# A helical minibinder for a Tissierellia transcriptional repressor

A histidine, set beside an aspartate on a loop, marks the middle of the binding site on this transcriptional repressor from Tissierellia bacterium. To one side lies a largely hydrophobic helical surface, and to the other a cluster of acidic side chains. All structures and outcomes described here come from computational prediction, and none has been measured at the bench.

Target sequence: MPLAQADILEALRWSGYKLTGPRLRVIKALIINHDKHLTVEELYDDINREDPPIGLATVYRTLNLLYELAVVTKLELGDGFDRYELADSSDHQHHHLLCSRCGSIIEVKEDFLDELEERLQRDYGFHVTGHHVKFYGLCQACYRK

Starting binder sequence: DPDEELEEALLRAIRRNQEKYAAIVRELAENPGMDPDERAEKEVMALLASYRIEMNSRRLARVLRRMARKARQ

Predicted starting complex, target first:
């Protein structure tokens, strides 16, 4: 299956929305921090390390606009915080480890499920196009206590 | 073979984005008087091209690992 090459900026221009300075700053921050899976408030803090500051309401309005245009998707990590990521960063190589004791979330960027996916294809004829995996357990600090 | 087709598509996508990145950087360097809004948009376009190179490179590594495992079976 060829990869979709949708251009975020083309999608916005086609929809008739102007790429204002604040909108570009939100998009830039999403790109720069794509591996960090920041909450909306963390994204706001990152954006506002540079002048001029923009308001939290503006960040939310921009993210909602991008979400309605399918430029971003919401990311569910199970911690109750709002997160958005670029739509073409939905990469099934990411895993989330959730410490049941302290609540920390550990991001594992390697895709450890390649062999499982091959077995699913071989044994069941199932072509995996994505996965979202959460593991629950104890982080190193909590396990050692 | 679906993995070989995906490998080729990913390599083409990486090359296209490398070329796009280089062209944008050259344009920014050659036009210091560019309208500030246009410059900001071009800078985001370059960031997006770089991001797509990174993402497609990760996908390519996964495809190559899968192909290597199939070859050893």
């Amino acid at each position: 299956m060829p990869l979709a090459q949708a251009d975020i900026l083309e999608a916005l221009r086609w929809s008739g929305y102007k790429l204002t300075g604040p909108r570009l700053r939100v998009i830039k921050a999403l790109i720069i921090n794509h591996d960090k899976h920041l909450t909306v408030e963390e994204l706001y803090d990152d954006i506002n390390r540079e002048d001029p500051p923009i308001g939290l309401a503006t960040v939310y309005r921009t993210l909602n606009l991008l979400y309605e245009l399918a430029v971003v998707t919401k990311l569910e990590l199970g911690d109750g915080f709002d997160r958005y990521e670029l739509a073409d960063s939905s990469d099934h190589q990411h895993h989330h480890l959730l410490c049941s004791r302290c609540g920390s979330i550990i991001e594992v960027k390697e895709d450890f499920l390649d062999e499982l996916e091959e077995r699913l294809q071989r044994d069941y004829g199932f072509h995996v196009t994505g996965h979202h995996v959460k593991f629950y357990g104890l982080c190193q600090a909590c396990y050692r206590k | 073979d679906p993995d070989e087709e995906l490998e080729e598509a990913l390599l083409r996508a990486i090359r296209r984005n490398q070329e796009k990145y280089a062209a944008i950087v050259r344009e920014l360097a050659e036009n210091p008087g560019m309208d500030p809004d246009e410059r900001a948009e071009k800078e985001v376009m370059a960031l997006l091209a770089s991001y797509r190179i990174e993402m497609n490179s990760r996908r390519l590594a996964r495809v190559l690992r899968r192909m290597a495992r199939k070859a050893r079976q």

The binder has two helices, and the second makes most of the contacts. Its V44, L47 and L48 cover the target's hydrophobic surface, Y51, E54 and M55 surround the target's H34, and several arginines face the acidic cluster. Each mutant is built on and compared with the baseline, the best design up to that point.

## The central histidine and the hydrophobic surface

The first mutant combines N to S at position 17, Y to I at position 51 and R to N at position 69, and it comes out far behind in the prediction. No reliable placement on the target emerges. Binder N17 had no stable contact, but Y51 lay against the target's I31, H34, L86 and D88 and hydrogen-bonded to the S89 backbone, while R69 formed salt bridges with D114 and E118. Losing the tyrosine is a plausible cause, though the substitutions cannot be judged separately here.

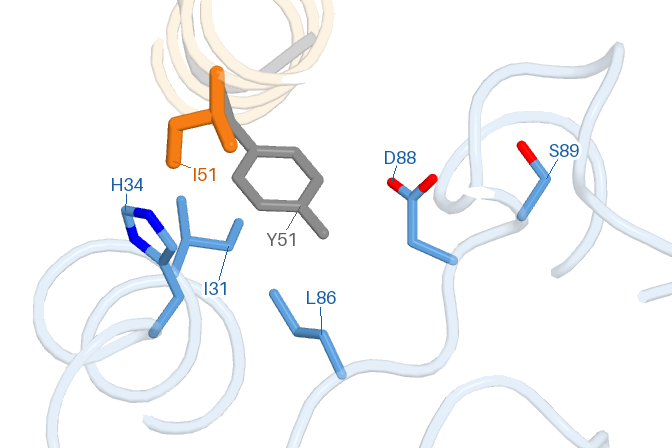
Y to I at position 51 near target I31, H34, L86 and D88, with the old side chain gray, the new one orange and target residues blue. The close-ups each come from a single predicted structure, whose polar contacts are dashed; a bond that most other predictions lack is treated as absent in the text.

With L to E at position 6, the prediction is essentially unchanged. Neither side chain at this first-helix position holds a contact with the target, and the starting design remains the baseline.

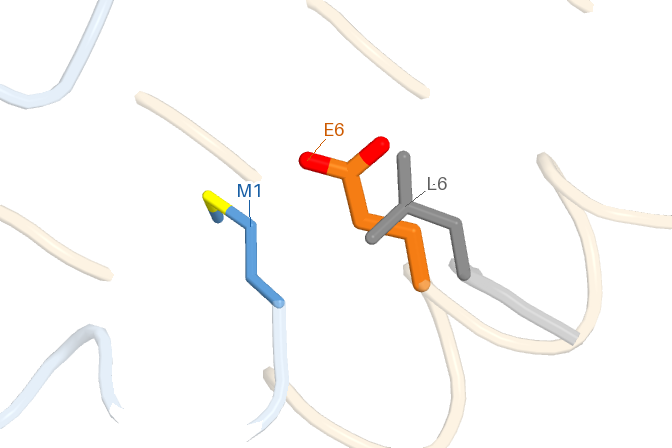
L to E at position 6, with target M1.

The next mutant carries Y to H at position 21, D to H at position 37 and E to L at position 41, and the modelled interface improves. Position 21, in the first helix, makes no lasting contact either way. At position 37, early in the second helix, histidine gains what aspartate lacked: a hydrogen bond to the target's L19 backbone and contact with T20. L41 gives up the glutamate's salt bridge with target R13 and its contact with L19, and rests against L24. Closer coverage of this patch may explain the gain, but no substitution can take sole credit. All three enter the baseline.

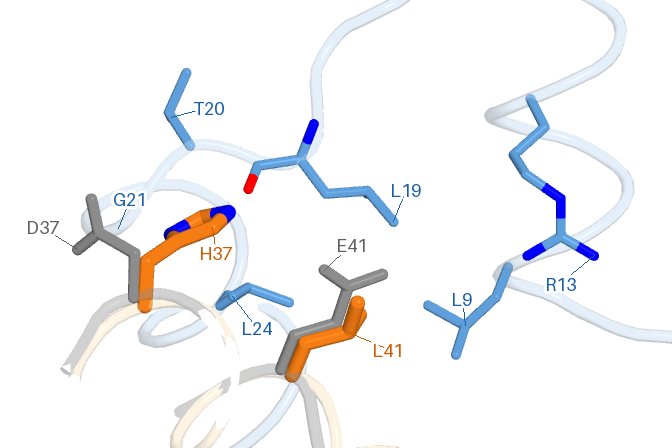
E to L at position 41 and D to H at position 37, with target R13, L19, T20 and L24.

V to M at position 44 is predicted to impair binding severely. Valine sits against the target's L24, whereas the methionine mutant has no dependable docked structure. The longer side chain probably cannot fit where the helices meet, so hydrophobic character alone seems insufficient.

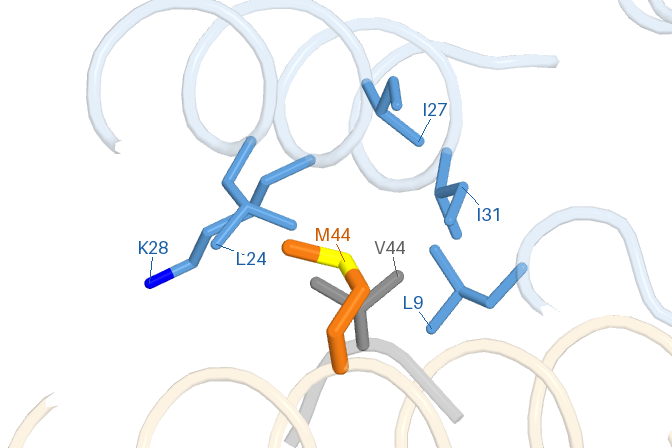
V to M at position 44, with target L9, L24, K28 and I31.

A to G at position 9 leaves the prediction about level and is not kept. Neither residue engages the target from this first-helix site. Elsewhere, binder R52 loses its salt bridge with D88 and Y51 its bond to S89, while R52 gains contact with Q5 and R59 with S90, all with little net effect.

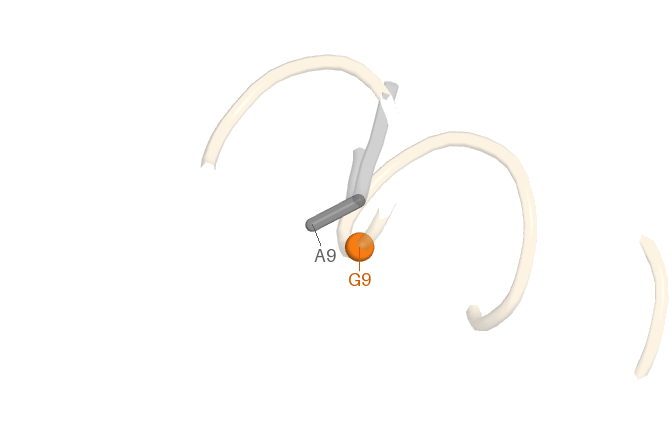
A to G at position 9, with no target residue close enough to draw.

For E to H at position 54, the predicted effect is negative. Glutamate hydrogen-bonds to the target's H34, despite lying near the like-charged D35. Histidine still touches H34 but loses the bond. Binder L48 and Y51 also lose contact with I31, and R58 its salt bridge with D35. The glutamate's hydrogen bond thus appears to be worth the nearby repulsion, and E54 stays.

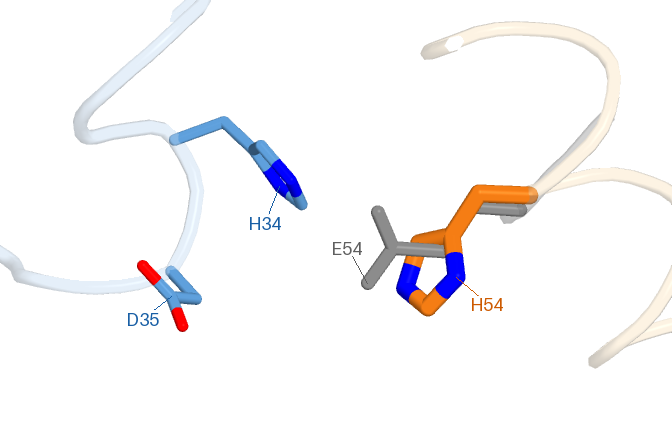
E to H at position 54, with target H34 and D35.

## The edges of the site

R to Y at position 69, near the binder's C terminus, makes no appreciable difference to the prediction. Salt bridges with target D114 and E118 give way to tyrosine contact with E115. Exposed ion pairs compete with water and may contribute little here. The baseline keeps arginine.

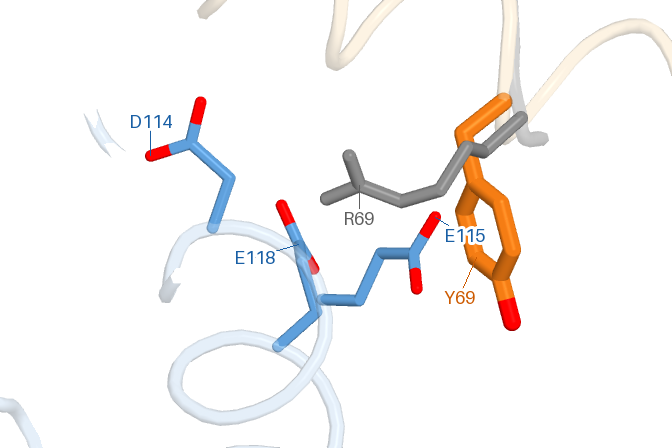
R to Y at position 69, with target D114, E115 and E118.

The mutant with H to W at position 37 is predicted to bind worse. Tryptophan spreads across the target's L19, T20, G21 and L24, and new contacts appear elsewhere, but the hydrogen bond to the L19 backbone disappears. A well-placed polar bond seems more useful here than a larger ring, and H37 is retained.

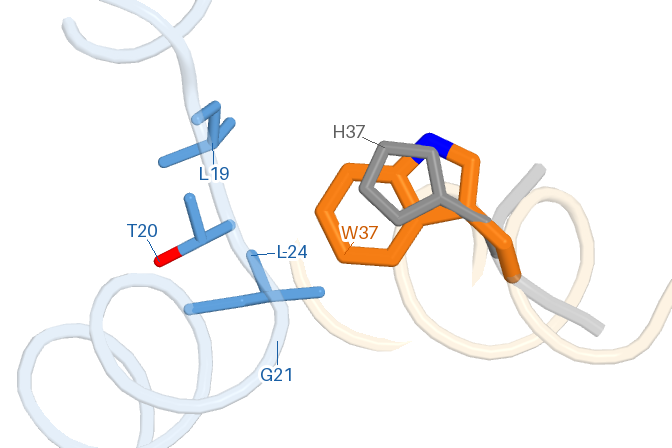
H to W at position 37, with target L19, T20, G21 and L24.

R to Y at position 59 has a neutral predicted effect. In this baseline the arginine has no stable partner. Tyrosine leans on the target's H92 and hydrogen-bonds to it, while binder Y51 loses contact with I31. The gain and loss may cancel, and the substitution is dropped.

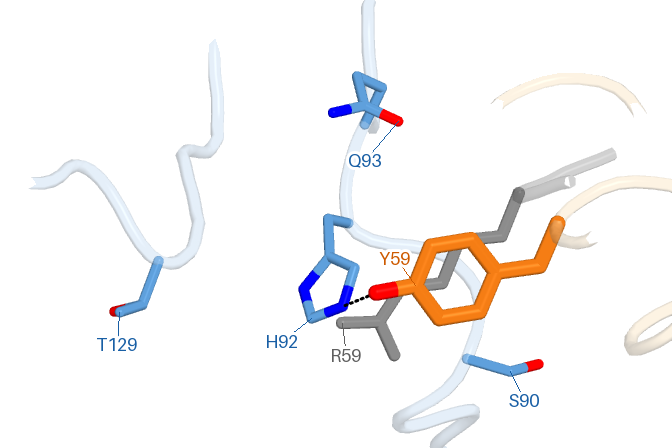
R to Y at position 59, with target S90, H92 and Q93.

With L to F at position 41, the modelled interface neither improves nor deteriorates. Phenylalanine keeps the leucine's contact with target L24 and also reaches L9, R13 and L19, and binder E38 pairs with R13. There is apparently room for a ring but no clear benefit from one, so L41 remains.

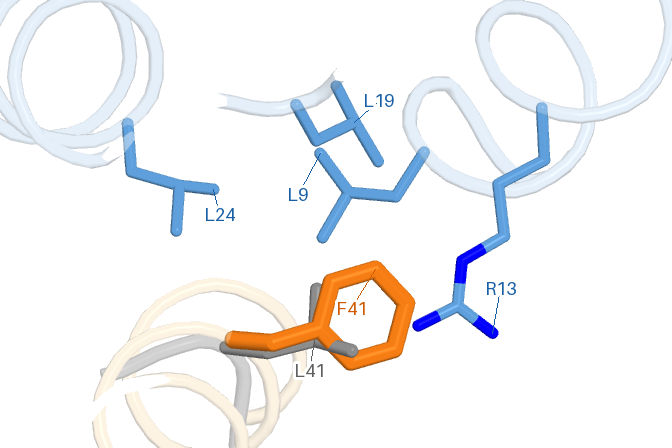
L to F at position 41, with target L9, R13, L19 and L24.

R to H at position 58 comes out even with the baseline and is set aside. The salt bridge with target D35 goes, and histidine only grazes K109. Binder E54 is also no longer close to D35, so reduced repulsion may offset the lost attraction.

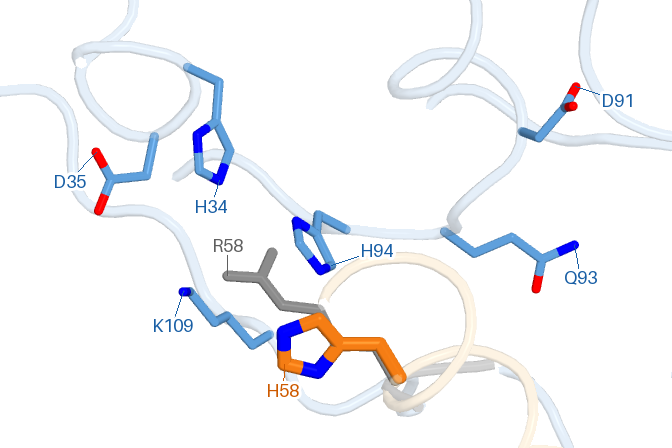
R to H at position 58, with target H34, D35 and K109.

## The first helix and the middle of the second

E to R at position 7 is predicted to improve binding. Neither residue makes a persistent contact with the target, so the contacts do not explain the result. An effect on overall charge or on the binder's own fold is possible. R7 joins the baseline.

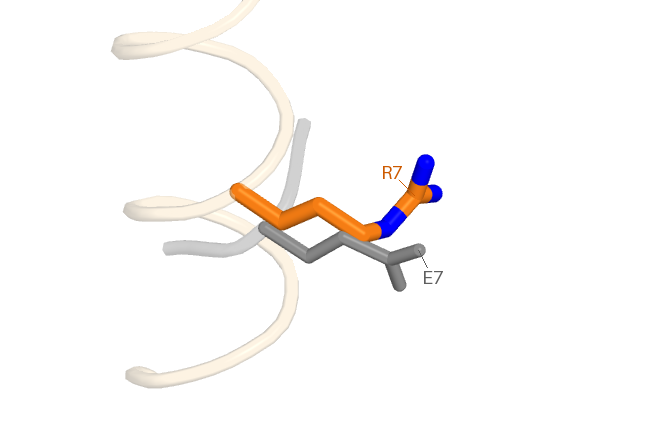
E to R at position 7, with no target residue close enough to draw.

Y to K at position 51 falls far behind in the prediction. The tyrosine lies among the target's I31, H34, L86 and D88, and with lysine the complex can no longer be modelled reliably. A thin, charged chain probably cannot replace the broad ring, even with an aspartate nearby. This lone substitution also strengthens the suspicion that losing Y51 harmed the first mutant.

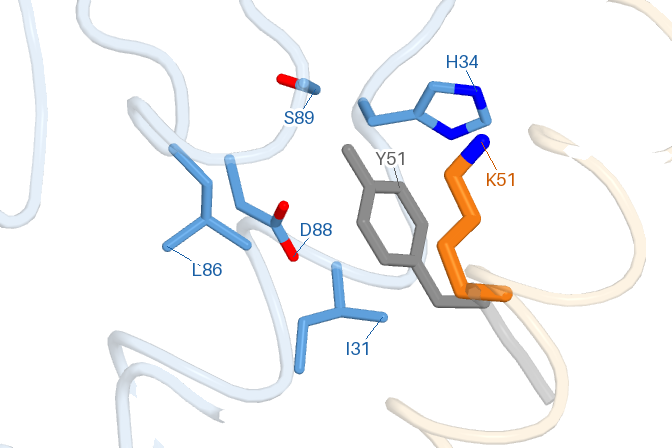
Y to K at position 51, with target I31, H34, L86 and D88.

For M to E at position 45, the predicted effect is positive. Glutamate, like methionine, lies against the target's L9. Binder L41 and L48 now reach L9 too, and E54 regains its hydrogen bond to H34, which had lapsed, although K20 loses a salt bridge with target D7. The benefit may come from better seating of the helix, since E45 forms no salt bridge of its own. It is carried forward.

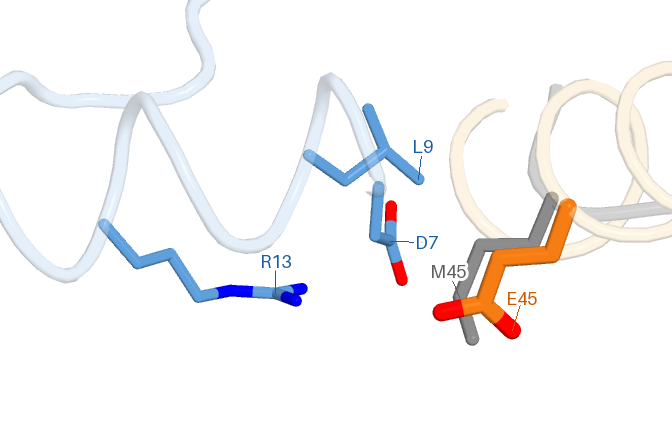
M to E at position 45, with target D7, L9 and R13.

With M to V at position 55, the modelled interface deteriorates sharply. Methionine only brushes the target's H34 and valine makes no lasting contact, while binder L41 shifts from L9 to L19. Such small changes do not account for the size of the loss. Valine's branching near the backbone suits helices poorly and may disturb this stretch. M55 stays.

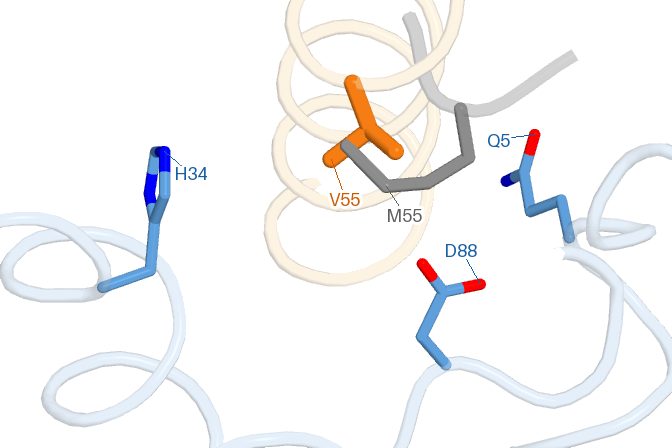
M to V at position 55, with target Q5, H34 and D88.

## The two ends of the binding helix

A to L at position 40 comes out ahead in the prediction. Alanine scarcely reaches the target's L24, whereas leucine sits firmly against it. Binder E43 gains a salt bridge with target K28 and V44 also touches K28, though L41 loses contact with L9. The larger side chain probably fills spare space beside L24, and this mutant becomes the baseline.

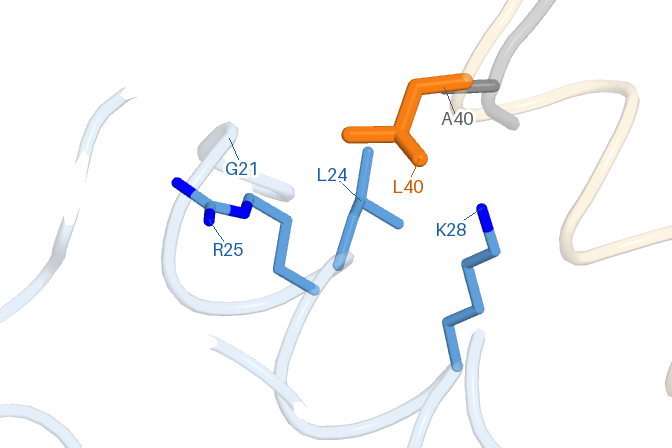
A to L at position 40, with target G21, L24, R25 and K28.

R to A at position 62 leaves predicted binding much as it was. Arginine rests against the target's D111 in this baseline, and alanine just skims D114. The long basic side chain seems dispensable, but removing it brings no advantage, so R62 is kept.

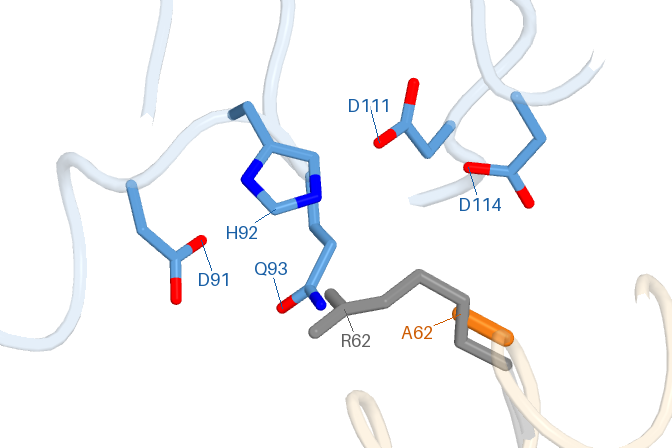
R to A at position 62, with target D91, H92, D111 and D114.

## What the predictions favor

The best design is the baseline established by A to L at position 40. It also carries R7, H21, H37, L41 and E45. Its interface is modelled with confidence, and it is predicted to bind far better than the starting design.

Final binder sequence: DPDEELREALLRAIRRNQEKHAAIVRELAENPGMDPHERLLKEVEALLASYRIEMNSRRLARVLRRMARKARQ

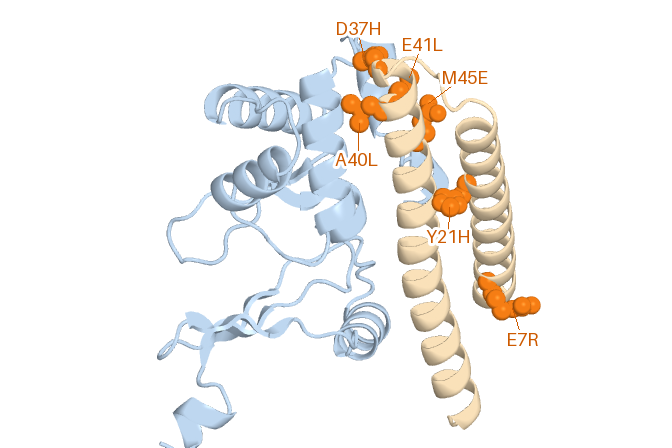
The final complex, with the target pale blue, the binder pale orange and side chains that differ from the start as orange spheres.

The predictions favor closely fitted hydrophobic side chains over the target's L9, L24 and I31. These are leucine at binder position 40, leucine or phenylalanine at 41 and compact valine at 44, alongside L47 and L48, which were not varied. Histidine at 37 supplies a hydrogen bond to the target's L19 backbone, and glutamate is preferred to methionine at 45. Around the target's H34, the predictions favor tyrosine at 51, a hydrogen-bonding glutamate at 54 and methionine at 55. Arginine at 7 helps for reasons that remain unclear, while those at 58, 59, 62 and 69 each tolerate the replacement tested alone.

The changes to avoid are added bulk like that of tryptophan at 37 or methionine at 44, loss of the ring at 51, histidine at 54 and valine at 55. In these models, a close hydrophobic fit and well-placed hydrogen bonds appear to matter more than any single peripheral salt bridge.